User: The target is alpha-ribazole phosphatase from Secundilactobacillus: MRHGETDYNRQRKFYGTTDVGINEVGRHQCREVETKLAATRVDQILTSSRRRTHESAAIIFPNRQYDQALFLDEWGFGRWEGLDADQIQAQFPVKWERWLADPFGYTPPEAEPYAIHEARIIDGFNQLVTASQQKTVALVTHLGTIRVILHHLFPDREFWDITLTQGHYTCLEMTDGTVKVIEWDR

The starting 88-residue minibinder is: MLTVEKLFSKGLTRRELKREILRRLRLFRRIVKEAGEKDNFEKMIEIEAELKELLKLLENNEDPDRAEAKEIFTEMFKLVIIFAGQRN

Computed backbone of the complex, before any changes:
Amino acid sequence: MRHGETDYNRQRKFYGTTDVGINEVGRHQCREVETKLAATRVDQILTSSRRRTHESAAIIFPNRQYDQALFLDEWGFGRWEGLDADQIQAQFPVKWERWLADPFGYTPPEAEPYAIHEARIIDGFNQLVTASQQKTVALVTHLGTIRVILHHLFPDREFWDITLTQGHYTCLEMTDGTVKVIEWDR
Amino acid sequence: MLTVEKLFSKGLTRRELKREILRRLRLFRRIVKEAGEKDNFEKMIEIEAELKELLKLLENNEDPDRAEAKEIFTEMFKLVIIFAGQRN
Repeated sequence: MRHGETDYNRQRKFYGTTDVGINEVGRHQCREVETKLAATRVDQILTSSRRRTHESAAIIFPNRQYDQALFLDEWGFGRWEGLDADQIQAQFPVKWERWLADPFGYTPPEAEPYAIHEARIIDGFNQLVTASQQKTVALVTHLGTIRVILHHLFPDREFWDITLTQGHYTCLEMTDGTVKVIEWDR
Repeated sequence: MLTVEKLFSKGLTRRELKREILRRLRLFRRIVKEAGEKDNFEKMIEIEAELKELLKLLENNEDPDRAEAKEIFTEMFKLVIIFAGQRN
């Protein structure tokens, strides 16, 4: 699941570690998902460490307990946090061009290296799959984290073509090493 | 992950290049629809027009310059990365 909209999403700001909450549109998005999932069995609910995922989970799964999983945290953008693309280009013109040319190889100032971001998510996801046999697990997380997971499961998909609407969910079934898409961007 | 650099390093046939242009046009239209940004509209139109011009050359049995095609794909992906990063 991708968390509900925040004001930083509306303002088109880069962020991952900045701990903003969901806005009123985000709360509405989460209430719609709660309705869609009301009859769905969910055995375990995991969030990232970020307020926006906790707030989303609390609406989507009312009266349920959820656990934090740090591997679900979004890609940290360091000194670019809270800036839009025009502000980054104006303040870091050379570094911005370098990142656009190689977003997986070049690390923005004080940002999380992509390799670290990818490794923690893949390692955490694989451990979760192993520990969650015969269970339905909900992950309330971020677009960048979901892209890493889905690209890992479907390596022929273009990473940047993995787009999910805010406050929507995607459902996968994993059986004997086979992965099936049950629902996409609902 | 297949980069623009790796895609062009292998020598694309006309058929392969046409296929990649069509994939890029679909991806770009999806990103533009989701972004809803007026501020980038002129750059989006320019990139889409350049992709369509490459497609027109291939449809007329002409062979587009690969360095030019690579540059257009590179500029397109910069816009895609910007919009994708702004929607985290």

Where does it sit?

Expert: Binder helix 4 lies against target W96, W99, L100, P103 and W160, helix 2 meets target R12 and D161, and the tail reaches target R2 and N9. Structures and outcomes alike come from computer prediction, with nothing measured in a lab. Each round alters the parent, the best design so far. Substituted residues are the binder's, and their contact partners are the target's.

User: G36 grazes R12, I82 touches W96, R87 hydrogen-bonds to R2, and N88 meets N9, Y15 and E74. Is complex formation favoured or disfavoured by G36N+I82V+R87K+N88D?

Expert: Neither; predicted formation is about the same, so the parent stays. D88 gains a salt bridge with R52 but sits near like-charged E74, as K87 does near R12. Gains and costs may cancel.

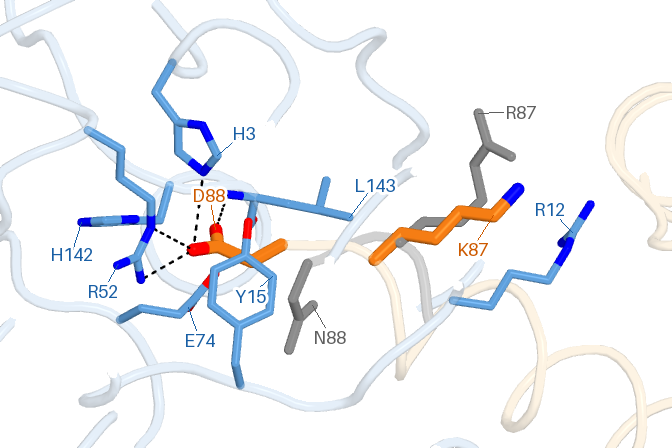
N88D and R87K near target R12, R52 and E74, with old side chains gray, new ones orange and target residues blue. Each close-up shows one of several predicted models, with close polar atoms joined by dashes; the text counts only contacts that most of the models share.

User: In helix 4, K78 pairs with E97, and I81 nestles among W99, L100, P103 and W160. Would G36Q+K78Y+I81V+R87K be an upgrade?

Expert: No, a large predicted downgrade. No reliable placement emerges, so lost charge pairing and thinner hydrophobic packing are only possible causes.

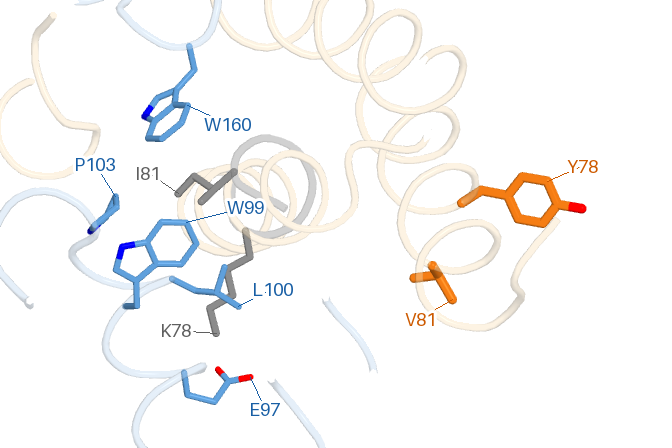
I81V and K78Y laid onto the parent's pose, beside target E97, W99 and W160.

User: G85, in helix 4, only brushes K13 and F14. Will G85V let the binder engage more strongly?

Expert: Yes, far more strongly in the prediction, and this becomes the parent. V85 contacts F14, F77, W99 and W160, probably filling an aromatic pocket that glycine leaves empty.

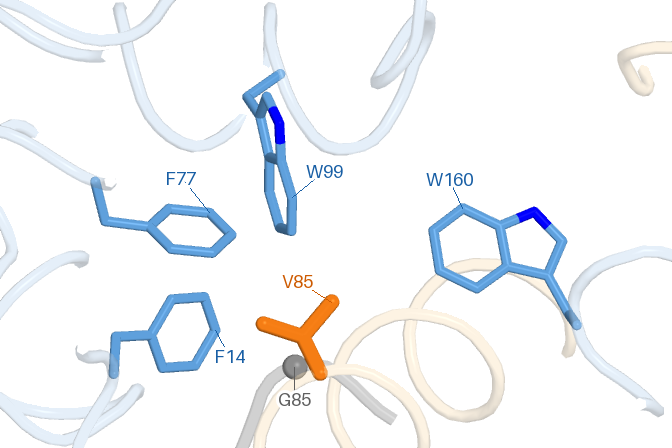
G85V among target F14, F77, W99 and W160.

User: Helix 2's R23 and R30 pair with E158 and D161, while K78 and I81 both touch L100. Does R23T+R30A+K78M+I81L weaken binding?

Expert: Yes, it is predicted to. L81 keeps isoleucine's partners, but the other substitutions remove salt bridges to the acidic surface, a plausible cost.

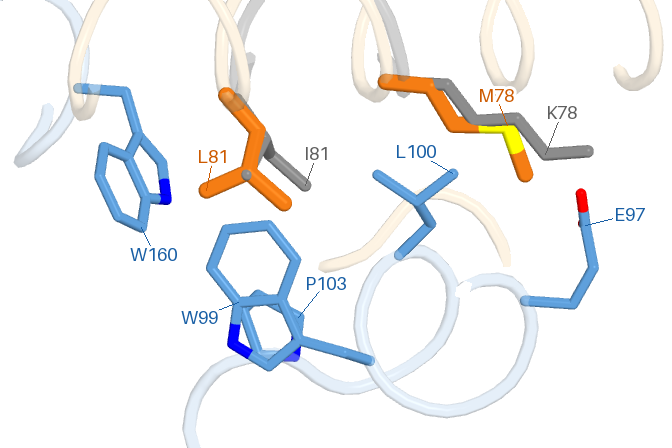
I81L and K78M beside target E97, L100 and W160.

User: D39 pairs with R12, binder F77 touches W160, Q86 touches R12 and F14, and K43 has no lasting partner. Rate D39E+K43G+F77M+Q86E: helps, hurts, or neutral?

Expert: It helps predicted binding and is carried forward. E86 stays against R12, whose positive charge may suit it. However, E39 loses its partner and M77 only skims W160, so the contacts do not readily explain the gain.

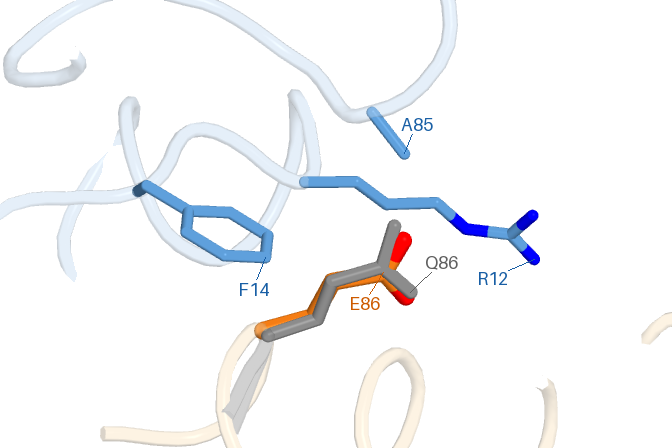
Q86E near target R12 and F14.

User: K78 pairs with E97, I82 rests on W96 and L100, R87 bonds to R2, and R23 is now free. How does R23K+K78Y+I82K+R87Y look?

Expert: Poor; modelled binding deteriorates sharply. Y78 and K82 reach target D86, and Y87 bonds to R12. These contacts apparently cannot replace the E97 bridge, isoleucine's packing and the R2 bond.

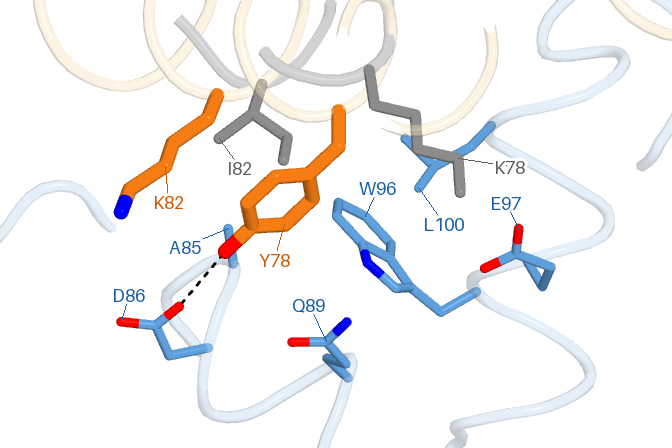
K78Y and I82K near target D86, W96, E97 and L100.

User: L27, in helix 2, leans on D161, while R29 and T74 lack stable contacts. Is complex formation favoured or disfavoured by L27K+R29I+T74S?

Expert: Favoured, as computed, giving a new parent. K27 forms a salt bridge with D161 as binder R30 loses its own, and binder M1 settles against target F104, Y114 and F159. Either rearrangement could contribute.

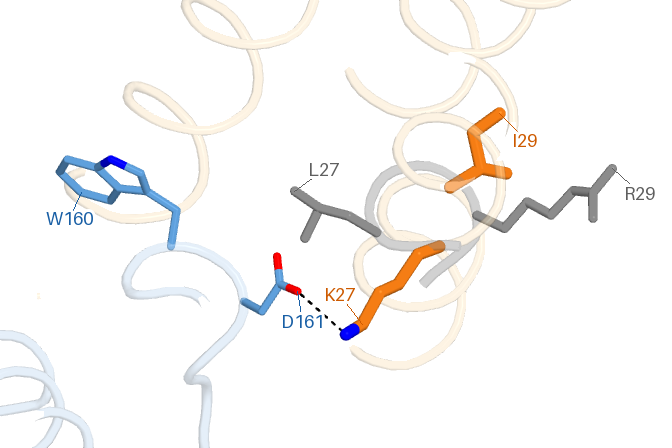
L27K and R29I with target W160 and D161.

User: In this parent, E39 pairs with R2, and loop residue F41 touches R10 and R12. Suppose someone swaps in E39P+F41W. Is that an upgrade?

Expert: No, a steep predicted downgrade. The binder shifts, P39 loses contact and W41 moves to T163. Proline may disturb helix 2, or tryptophan may be too bulky.

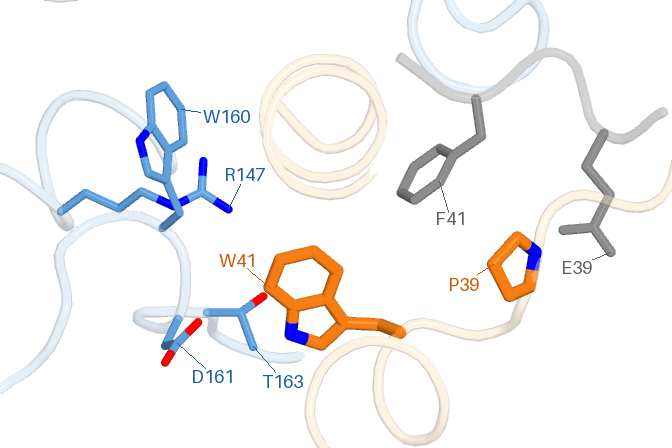
F41W and E39P near target W160 and T163, with the parent laid onto the new pose.

User: R24 pairs with E158, E46 pairs with R12, and A84 touches W160 while its backbone bonds to R147. Will R24P+E46P+A84I strengthen engagement?

Expert: No, weaker engagement is expected. Both salt bridges vanish, and I84 presses on R147 without the hydrogen bond. Prolines may also strain helices 2 and 3.

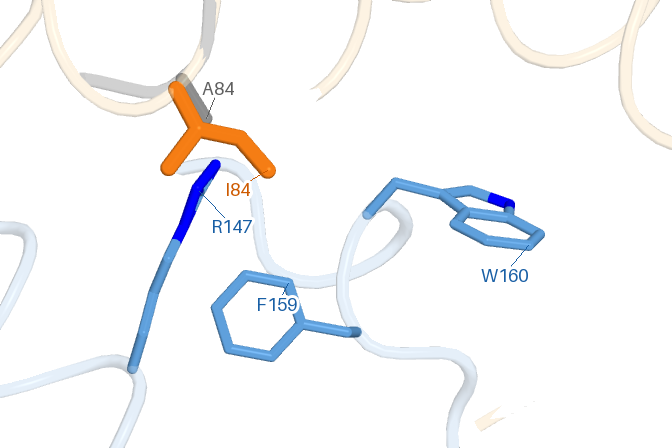
A84I beside target R147, F159 and W160.

User: E39 and E86 form salt bridges with R2 and R12, respectively. Does E39R+E86L weaken binding?

Expert: Yes, greatly, by prediction. R39 bonds to Q166 and L86 still touches R12, but neither complements the target's arginines, which likely explains the drop.

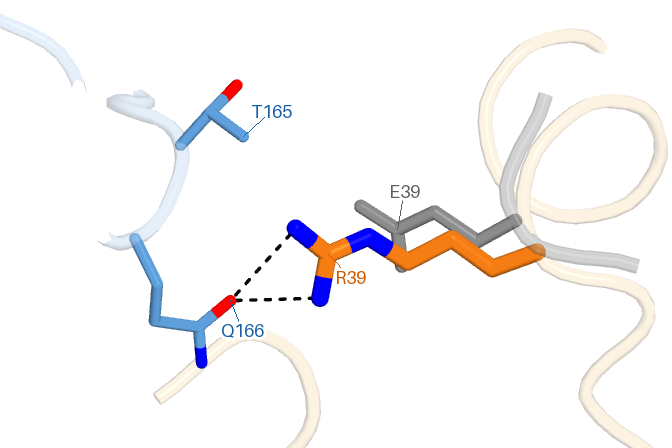
E39R near target T165 and Q166, with the parent laid onto the new pose.

User: A84 sits against W160, and R87 now contacts R2, L143, T163 and L164. Does A84S+R87A help, hurt, or stay neutral?

Expert: It hurts predicted binding badly. S84 adds a hydrogen bond to R147, but A87 keeps only the backbone bond to R2, and binder V85 loses target W160. Losing arginine's reach may matter, though serine could share the blame.

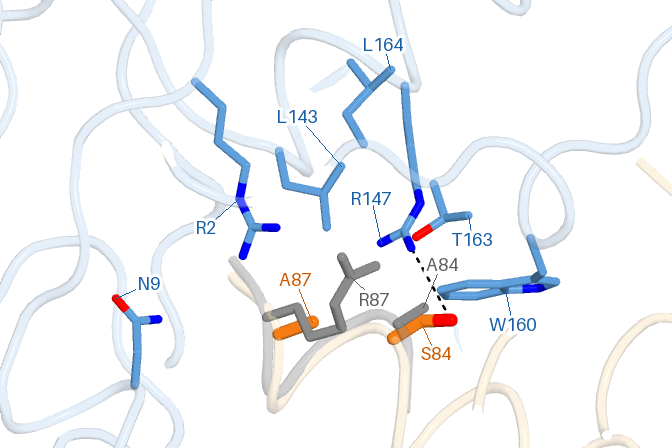
R87A and A84S among target R2, R147, W160 and T163.

User: In helix 2, E20 has no regular partner and F28 lies against D161. How does E20D+F28K look?

Expert: Promising: computed binding improves, and this becomes the parent. K28 bridges to E158 and D161, an acidic patch that plausibly prefers lysine to an aromatic ring.

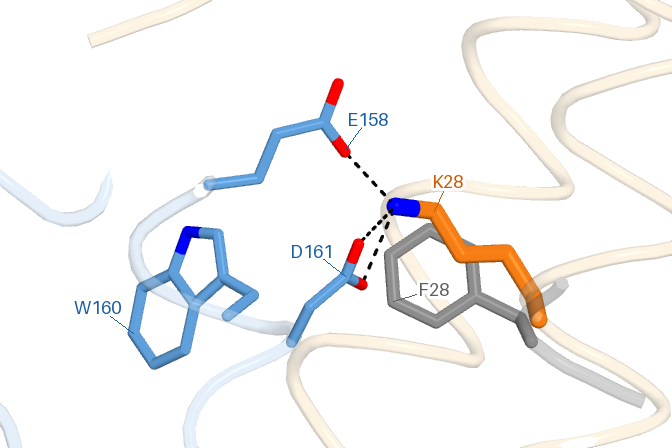
F28K beside target E158, W160 and D161.

User: Loop residue T13 makes no persistent target contact. Is complex formation favoured or disfavoured by T13S?

Expert: Neither; the prediction is essentially unchanged, and the parent stays. S13 also lacks a partner, which is probably why.

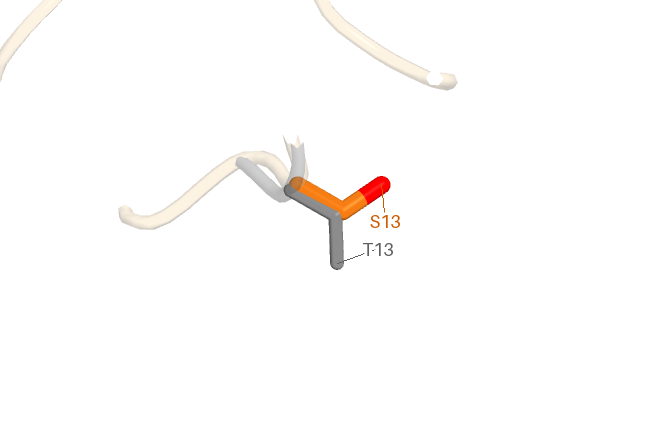
T13S, with no target residue close enough to draw.

User: K38 touches T165 and pairs with D185, while I81 occupies the patch around W99. Would K38A+I81V be an upgrade?

Expert: No, a severe predicted downgrade, with no dependable bound arrangement. Round 2 shares I81V and this result, hinting that valine is too small, but neither round isolates it.

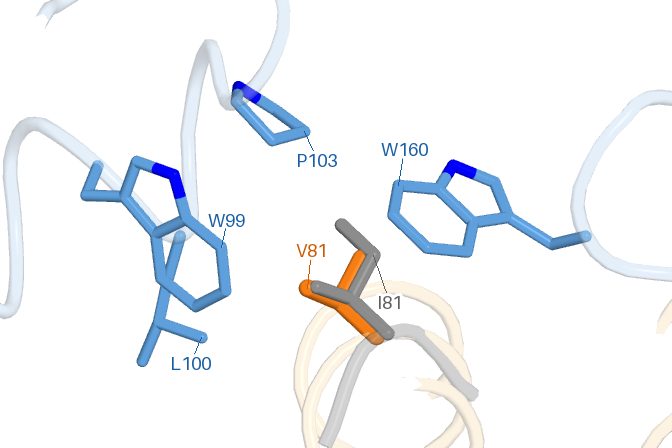
I81V with target W99, L100, P103 and W160.

User: I31 touches D161, V80 touches W160, and E46 and E86 pair with R12. Will I31F+E46D+V80N+E86K let the binder engage more strongly?

Expert: No, far less strongly, as modelled. The binder moves, F31 and D46 disengage, and N80 bonds to D161. K86 meets R12 only through a backbone bond, so lost charge pairing probably contributes.

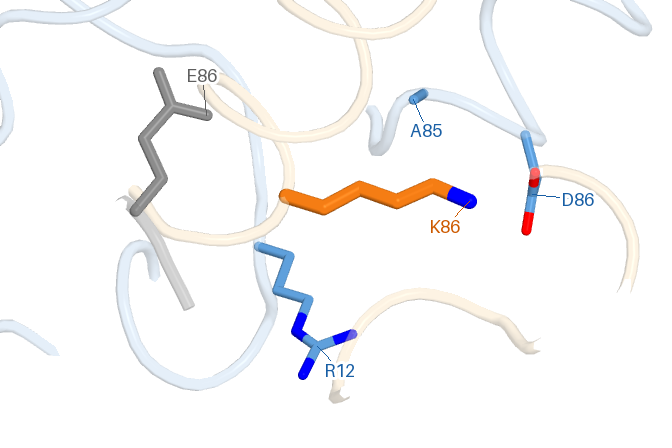
E86K near target R12, A85 and D86, with the parent laid onto the new pose.

User: V85 fills the aromatic pocket, and terminal N88 contacts N9, E74 and G144. Does V85M+N88D weaken binding?

Expert: Yes, predicted binding falls sharply. M85 loses W160, and D88 puts negative charge near E74. Round 1 tolerates N88D in a different setting, so methionine's shape is a suspect, but the effects are not separated.

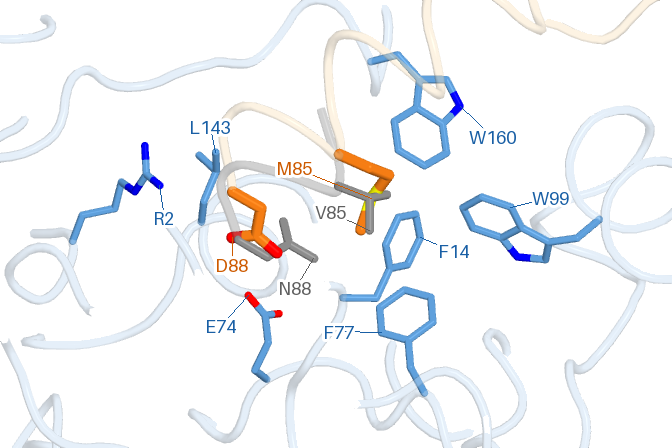
N88D and V85M among target F14, E74, W99 and W160.

User: E39 contacts R2, T165 and Q166, A84 and V85 both touch W160, and E50 has no steady partner. Rate E39D+E50K+A84N+V85E: helps, hurts, or neutral?

Expert: It hurts computed binding greatly. D39 loses the R2 bridge, N84 bonds to R147 and W160, and the salt bridges to target R12 disappear. E85 stays in the aromatic pocket, where burying a charge is probably costly.

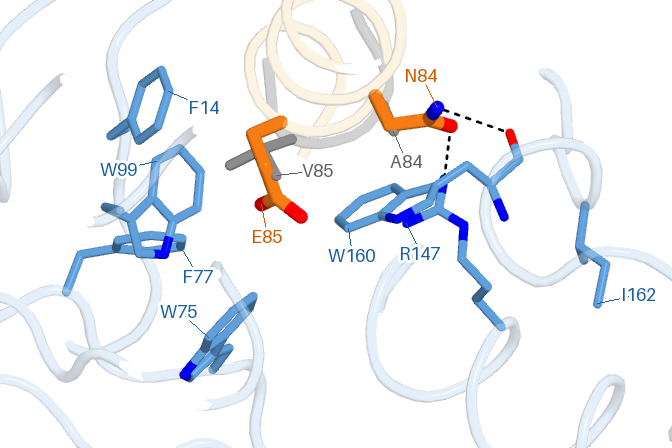
V85E and A84N among target F14, F77, W99, R147 and W160.

User: Which design comes out best?

Expert: The round 12 design, predicted to bind far better than the start. It carries G85V, D39E+K43G+F77M+Q86E, L27K+R29I+T74S and E20D+F28K.

Its sequence is: MLTVEKLFSKGLTRRELKRDILRRLRKKIRIVKEAGEKENFEGMIEIEAELKELLKLLENNEDPDRAEAKEIFSEMMKLVIIFAVERN

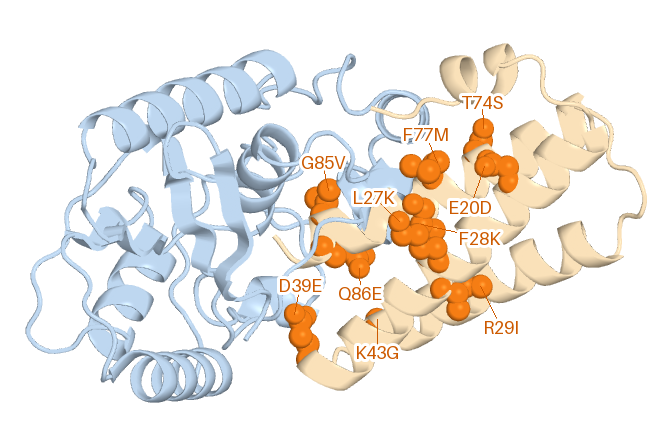
The final complex, with the target pale blue, the binder pale orange and side chains that differ from the start as orange spheres.

User: What does this target want from a binder?

Expert: The predictions favour a hydrophobic face on helix 4. Valine at binder position 85, against target F14, F77, W99 and W160, is the only gain traced to a single substitution. Binder V80, I81, I82 and a small A84 complete that face.

Around it, they favour complementary charges: binder R24, K27 and K28 facing target E158 and D161, K78 facing E97, and K38 facing D185. Glutamates at binder positions 39, 46 and 86 meet target R2 and R12, while binder R87 and N88 supply hydrogen bonds at the tail.

They disfavour designs that remove or reverse those charges, put prolines in helices, shrink position 81, enlarge 84, or place a longer or charged side chain at 85. These cautions come from combined substitutions, so each individual effect remains an inference.